The target is a gamma-glutamylcyclotransferase family protein from the Terrabacteria group.

Target sequence: MERVFVYGTLKRGERNHALVAGRVQRVVPGYAEGFALYHLPAGGERPYAYPAMVRGEGRVYGEVLFLPGEALPLLDALEEEGEEYRRERILVHTEEGPMEAWAYLYLRDLGEALPLPKGVWPP

Starting binder sequence: QKTNYTPGEERPLRKLAAFVEIMKKLARTEAERQAFAARLRAFARNHGISPRDDKFQRILARLSD

Nothing here comes from measurement; every structure and every effect on binding is a computed prediction.

What happens with glutamine in place of the binder's Asn46, a helix 2 residue that hydrogen-bonds with target Arg15?

Prediction: The variant scores below the starting design, which remains the reference, the best design so far. Its position on the target is uncertain. Glutamine keeps the amide, so its extra length may be what fits poorly.

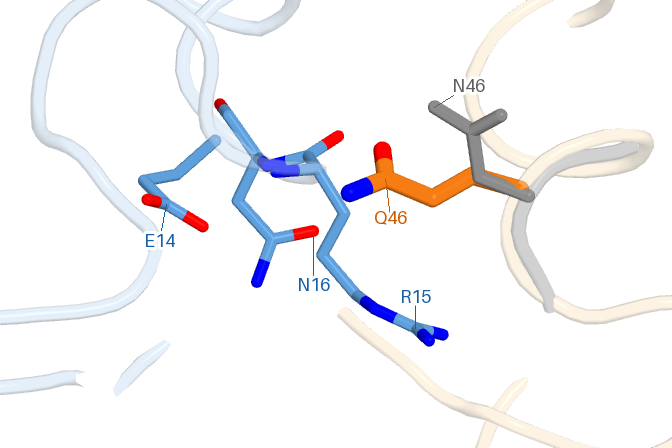
Glutamine in place of Asn46, overlaid on the reference pose near target Glu14, Arg15 and Asn16, with the old side chain gray, the new one orange and the target's residues blue. Here and below, any dashes link polar atoms that lie close in one sampled model; the discussion ignores those that don't recur across predictions.

What about serine in place of Lys15 and histidine in place of Leu26, both in binder helix 1? Lys15 lies against target Leu78 and Glu80, hydrogen-bonding to the backbone of the first and forming a salt bridge with the second. Leu26 touches target Glu70.

Prediction: Predicted binding is greatly reduced, and no reliable complex emerges. Serine probably cannot replace lysine's reach and charge, but either substitution could be responsible.

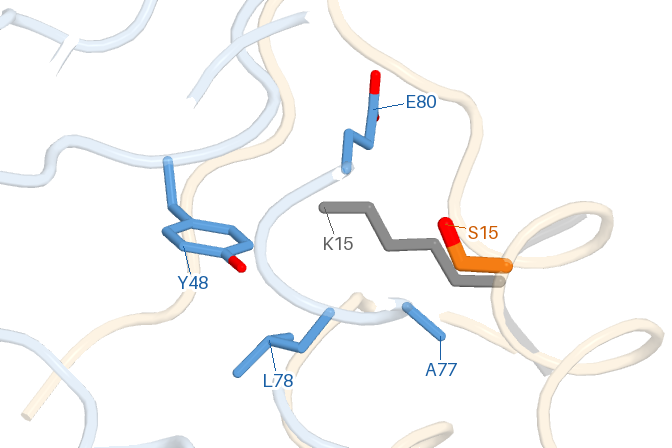
Serine in place of Lys15, overlaid on the reference pose beside target Tyr48, Ala77, Leu78 and Glu80.

Binder Phe19, in helix 1, nestles among target Leu19, Leu74, Ala77 and Leu78. How does tyrosine fare in its place?

Prediction: This is a far poorer predicted binder, with no dependable placement. Tyrosine's hydroxyl probably finds no hydrogen-bond partner in such a nonpolar patch.

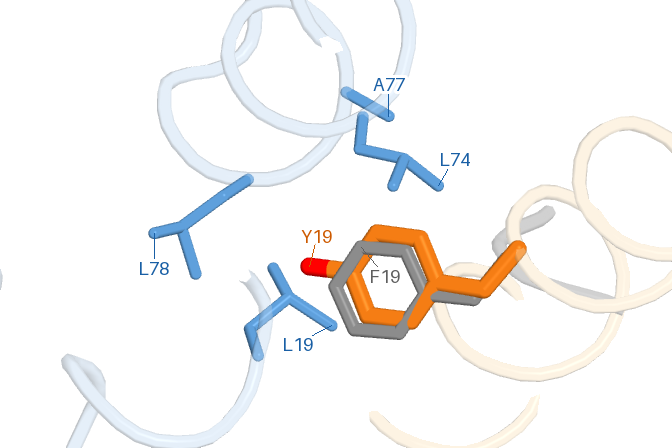
Tyrosine in place of Phe19, with target Leu19, Leu74, Ala77 and Leu78.

In binder helix 2, Phe43 rests on target Leu78, and His47 on target Tyr48. What follows from asparagine in place of Phe43 and tyrosine in place of His47?

Prediction: The pair is computed to be unfavorable. The new contacts are uncertain; losing nonpolar cover over target Leu78 is one possible cause.

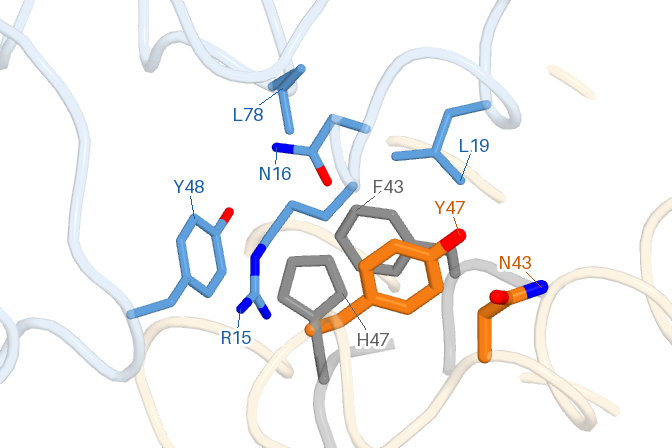
Asparagine in place of Phe43 and tyrosine in place of His47, near target Asn16, Tyr48 and Leu78.

How does the binder respond to methionine in place of Ile22 and valine in place of His47? Ile22, in helix 1, touches target Pro73 and Leu74, while His47 meets target Tyr48.

Prediction: It scores far below the reference and cannot be placed with confidence. Flexible methionine may fit less snugly than isoleucine, although the valine could also contribute.

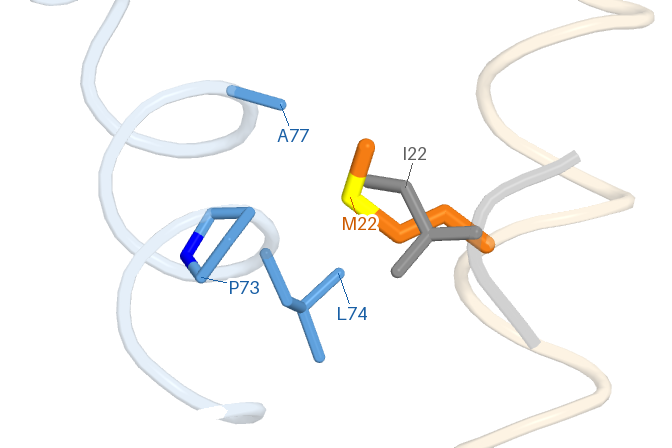
Methionine in place of Ile22, with target Pro73, Leu74 and Ala77.

What of histidine in place of Phe19, which covers the target's leucine patch, together with asparagine in place of His47, the neighbor of target Tyr48?

Prediction: Together they are expected to hurt badly, and the model gives no trustworthy arrangement. A smaller, polar ring is plausibly a poor match for leucines.

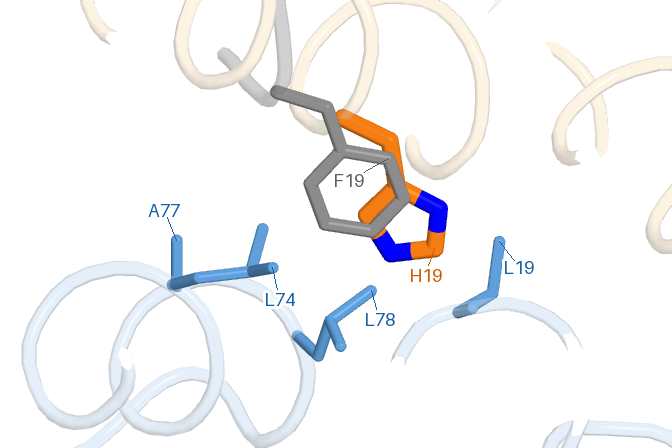
Histidine in place of Phe19, among target Leu19, Leu74, Ala77 and Leu78.

What does asparagine in place of His47 do alone, exchanging the ring against target Tyr48 for a small amide?

Prediction: Predicted binding is improved, and this variant becomes the reference. Binder Asn47 hydrogen-bonds to target Asn16, which may explain the gain, and binder Asn46 now leans on target Arg15. This points to His19 as the liability in the previous variant.

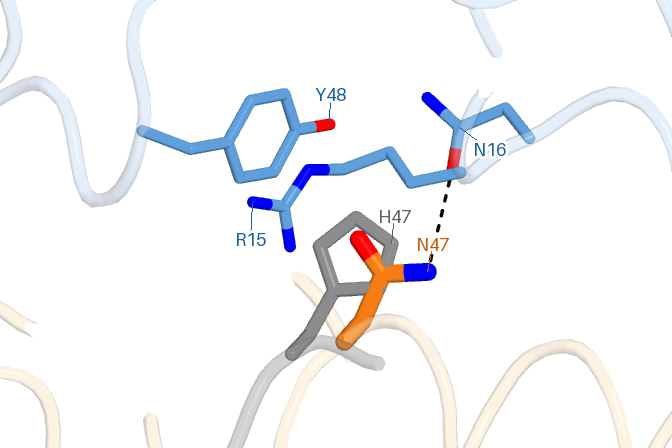
Asparagine in place of His47, with target Arg15, Asn16 and Tyr48.

Binder Ile22 sits against target Pro73 and Leu74. What is the effect of valine in its place?

Prediction: Predicted binding is sharply reduced, leaving the pose unresolved. Valine is only one carbon smaller, so the site appears to depend on isoleucine's particular reach and shape.

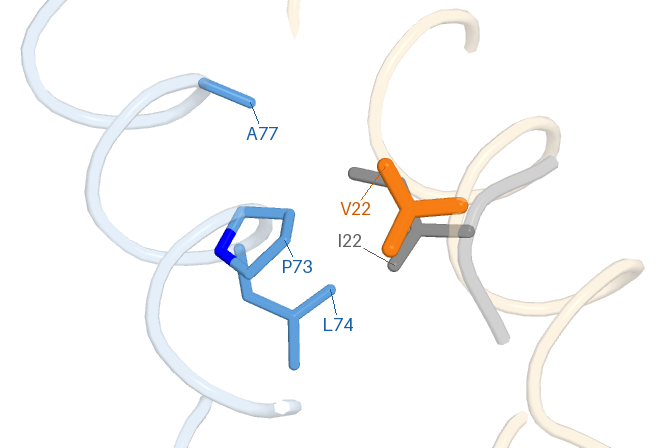
Valine in place of Ile22, beside target Pro73, Leu74 and Ala77.

What comes of glutamine in place of Leu26 and valine in place of Pro51? Leu26 touches target Glu70, while Pro51 lies in a binder loop with no lasting target contact.

Prediction: The variant is a better predicted binder, and both substitutions are carried forward. Gln26 hydrogen-bonds to target Arg23 and the backbone of target Glu70, while Val51 stays unengaged. Binder Phe43 gains contact with target Asn16, and binder Asn46 loses its bond to the backbone of target Arg15. Glutamine's fit to polar neighbors is the likelier explanation, though it is not tested alone.

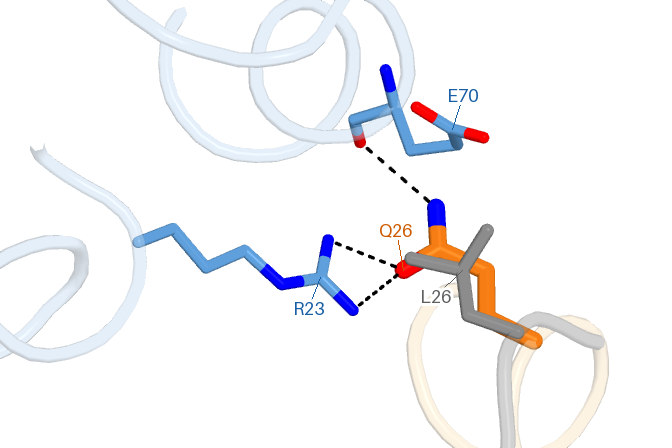
Glutamine in place of Leu26, with target Arg23 and Glu70.

In this new reference, Phe19 still covers target Leu19, Leu74, Ala77 and Leu78. How does tyrosine in place of Phe19 fare here?

Prediction: It is again computed to be strongly unfavorable. Tyr19 touches the same residues, but binder Phe43 loses contact with target Leu78. The hydroxyl may be costly to bury and may also disturb nearby packing.

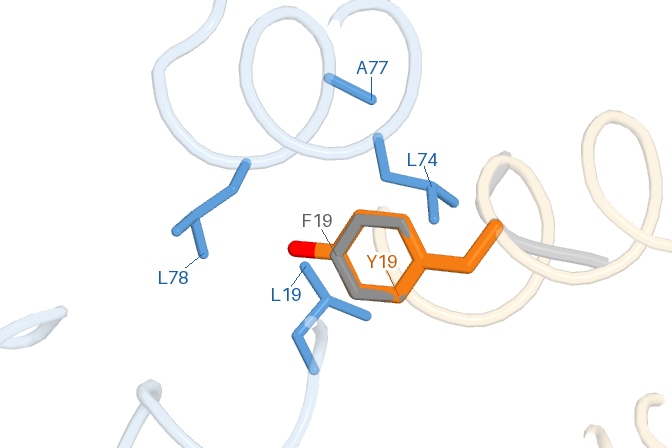
Tyrosine in place of Phe19, amid target Leu19, Leu74, Ala77 and Leu78.

What about tyrosine in place of Arg11 and valine in place of Asn47? Arg11, in binder helix 1, hydrogen-bonds to the backbone of target Glu45 and forms salt bridges with target Glu80 and Glu84, close to target Arg108. Asn47 bonds to target Asn16.

Prediction: The variant scores far below the reference. Tyr11 rests on target Pro47, and Val47 on target Tyr48. Binder Arg14 picks up a salt bridge to target Glu80, while binder Phe43 parts from target Asn16. The new contacts apparently cannot repay the polar ones given up.

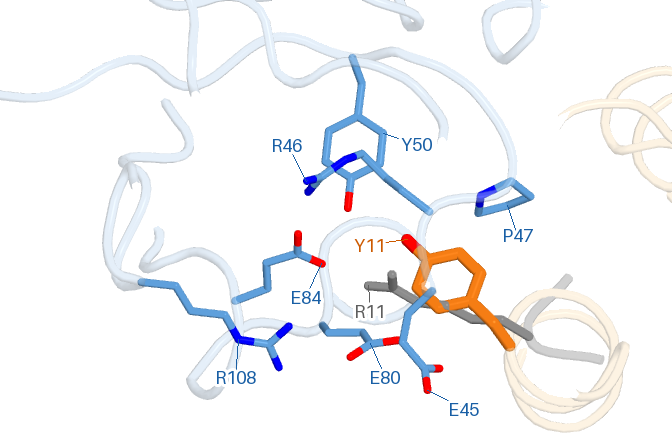
Tyrosine in place of Arg11, with target Glu45, Pro47, Glu80, Glu84 and Arg108.

Pro12, in binder helix 1, touches target Pro47. What does valine do in its place?

Prediction: Predicted binding is greatly improved, and Val12 joins the reference. It keeps the same partner. Elsewhere, binder Pro7 meets target Glu45, binder Asn47 meets target Tyr48, and binder Asn46 trades its packing against target Arg15 for a bond to that residue's backbone. Proline lacks the backbone NH that helices use for hydrogen bonding, so replacing it may let the helix seat better.

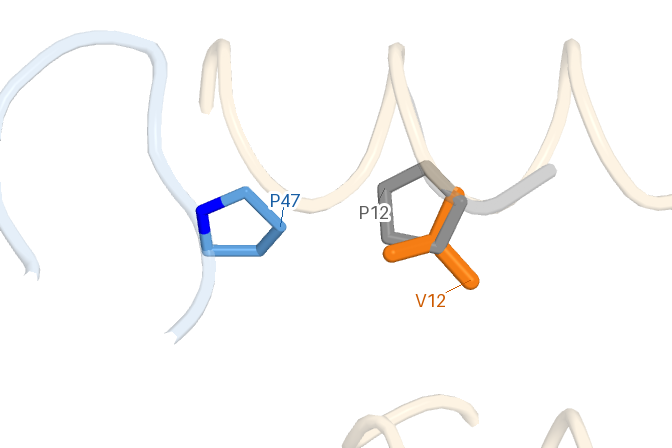
Valine in place of Pro12, next to target Pro47.

How does histidine in place of Arg39 compare? This arginine, in binder helix 2, hydrogen-bonds to the backbone of target Leu19 and lies near the positive charge of target Arg23.

Prediction: Predicted binding is essentially unchanged, so the reference keeps Arg39. His39 bonds to the backbone of target Ala18 instead, perhaps a roughly even trade overall.

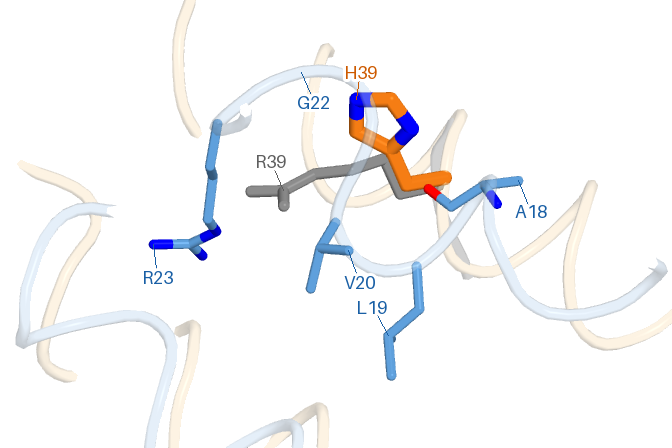
Histidine in place of Arg39, with target Ala18, Leu19 and Arg23.

And arginine in place of Pro7, which lies early in binder helix 1 against target Glu45?

Prediction: The variant scores about level with the reference and is not kept. Arg7 retains the contact and adds a salt bridge to target Glu45. Such a pair may be worth little where water competes for both charges.

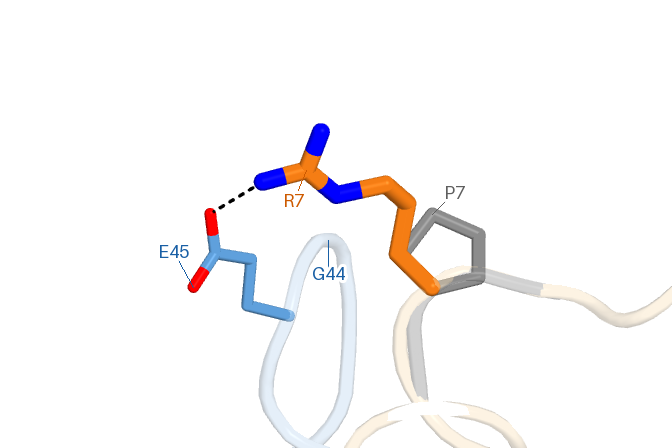
Arginine in place of Pro7, beside target Gly44 and Glu45.

What results from methionine in place of Phe19 and arginine in place of Gln26? Phe19 covers the target's leucine patch, and Gln26 hydrogen-bonds to target Arg23 and the backbone of target Glu70.

Prediction: The combination is expected to hurt. Met19 keeps the leucines but misses target Ala77, and Arg26 only grazes target Glu70 and Pro73. Binder Phe36 shifts from target Arg23 to target Leu74. Thinner packing, lost hydrogen bonds or both could account for the decline.

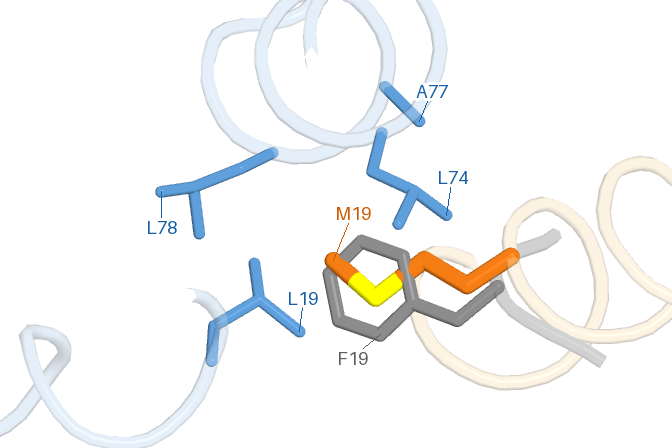
Methionine in place of Phe19, with target Leu19, Leu74, Ala77 and Leu78.

Binder Phe43 spans target Asn16 and Leu78. What happens with alanine in its place?

Prediction: This is a much poorer predicted binder. Ala43 makes no persistent contact with the target, suggesting that a methyl group is too small to fill the ring's space.

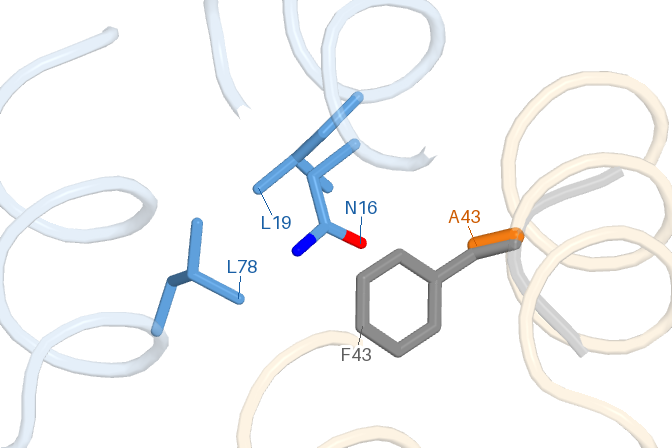
Alanine in place of Phe43, near target Asn16, Leu19 and Leu78.

What about asparagine in place of Phe36 and alanine in place of Arg39, both in binder helix 2? Phe36 lies against target Arg23, while Arg39 sits near that same arginine and bonds to the backbone of target Leu19.

Prediction: The pair is computed to be favorable, and both substitutions are kept. Asn36 hydrogen-bonds to target Arg23, Ala39 just brushes target Ala18 and Leu19, and binder Gln26 settles against target Glu70. Giving target Arg23 a polar partner while removing a like charge may explain the gain, though neither substitution can be credited alone.

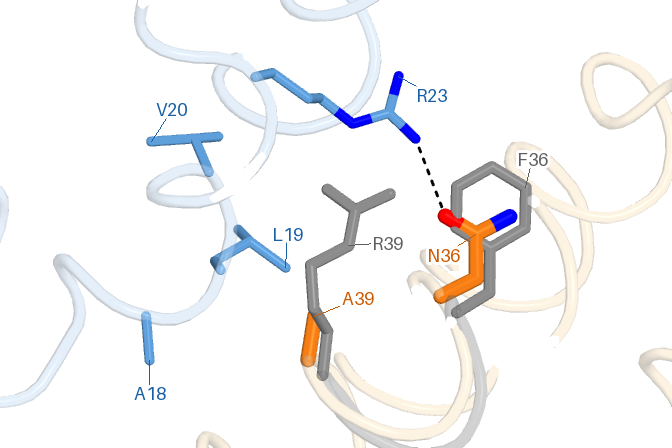
Asparagine in place of Phe36 and alanine in place of Arg39, with target Ala18, Leu19, Val20 and Arg23.

This last variant is the best overall and a far better predicted binder than the starting design. It carries Val12, Gln26, Asn36, Ala39, Asn47 and Val51.

Final binder sequence: QKTNYTPGEERVLRKLAAFVEIMKKQARTEAERQANAAALRAFARNNGISVRDDKFQRILARLSD

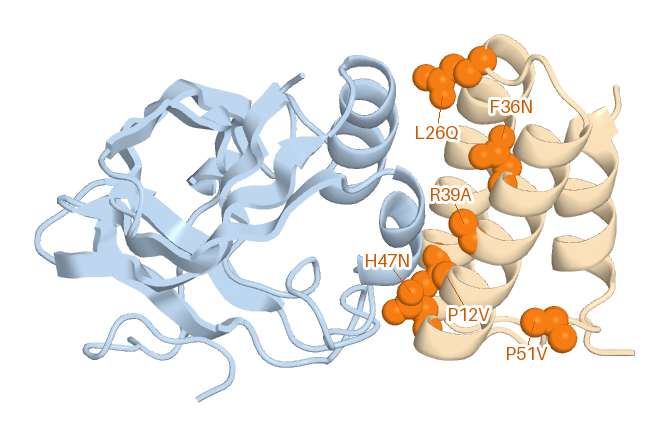
The whole final complex, with the target pale blue, the binder pale orange and the side chains that differ from the start as orange spheres.

The predictions favor a closely fitted nonpolar center, with binder Phe19, Ile22, Met23 and Phe43 covering the target's Leu19, Pro73, Leu74, Ala77 and Leu78. Phenylalanine is preferred at binder positions 19 and 43, and isoleucine at 22. Tyrosine at 19, valine at 22 and alanine at 43 are best avoided, since each alone greatly reduces predicted binding.

Around that center, the predictions favor neutral amides: binder Asn46 and Asn47 facing target Arg15 and Asn16, and binder Gln26 and Asn36 facing target Arg23. Binder Arg11 and Lys15 supply long, positive side chains for target Glu80, with Arg11 also reaching target Glu84. The evidence for positions 11, 15, 26 and 36 comes only from paired substitutions. Valine is strongly preferred to proline at binder position 12, lengthening Asn46 to glutamine is expected to hurt, and an added salt bridge from position 7 brings no clear predicted benefit.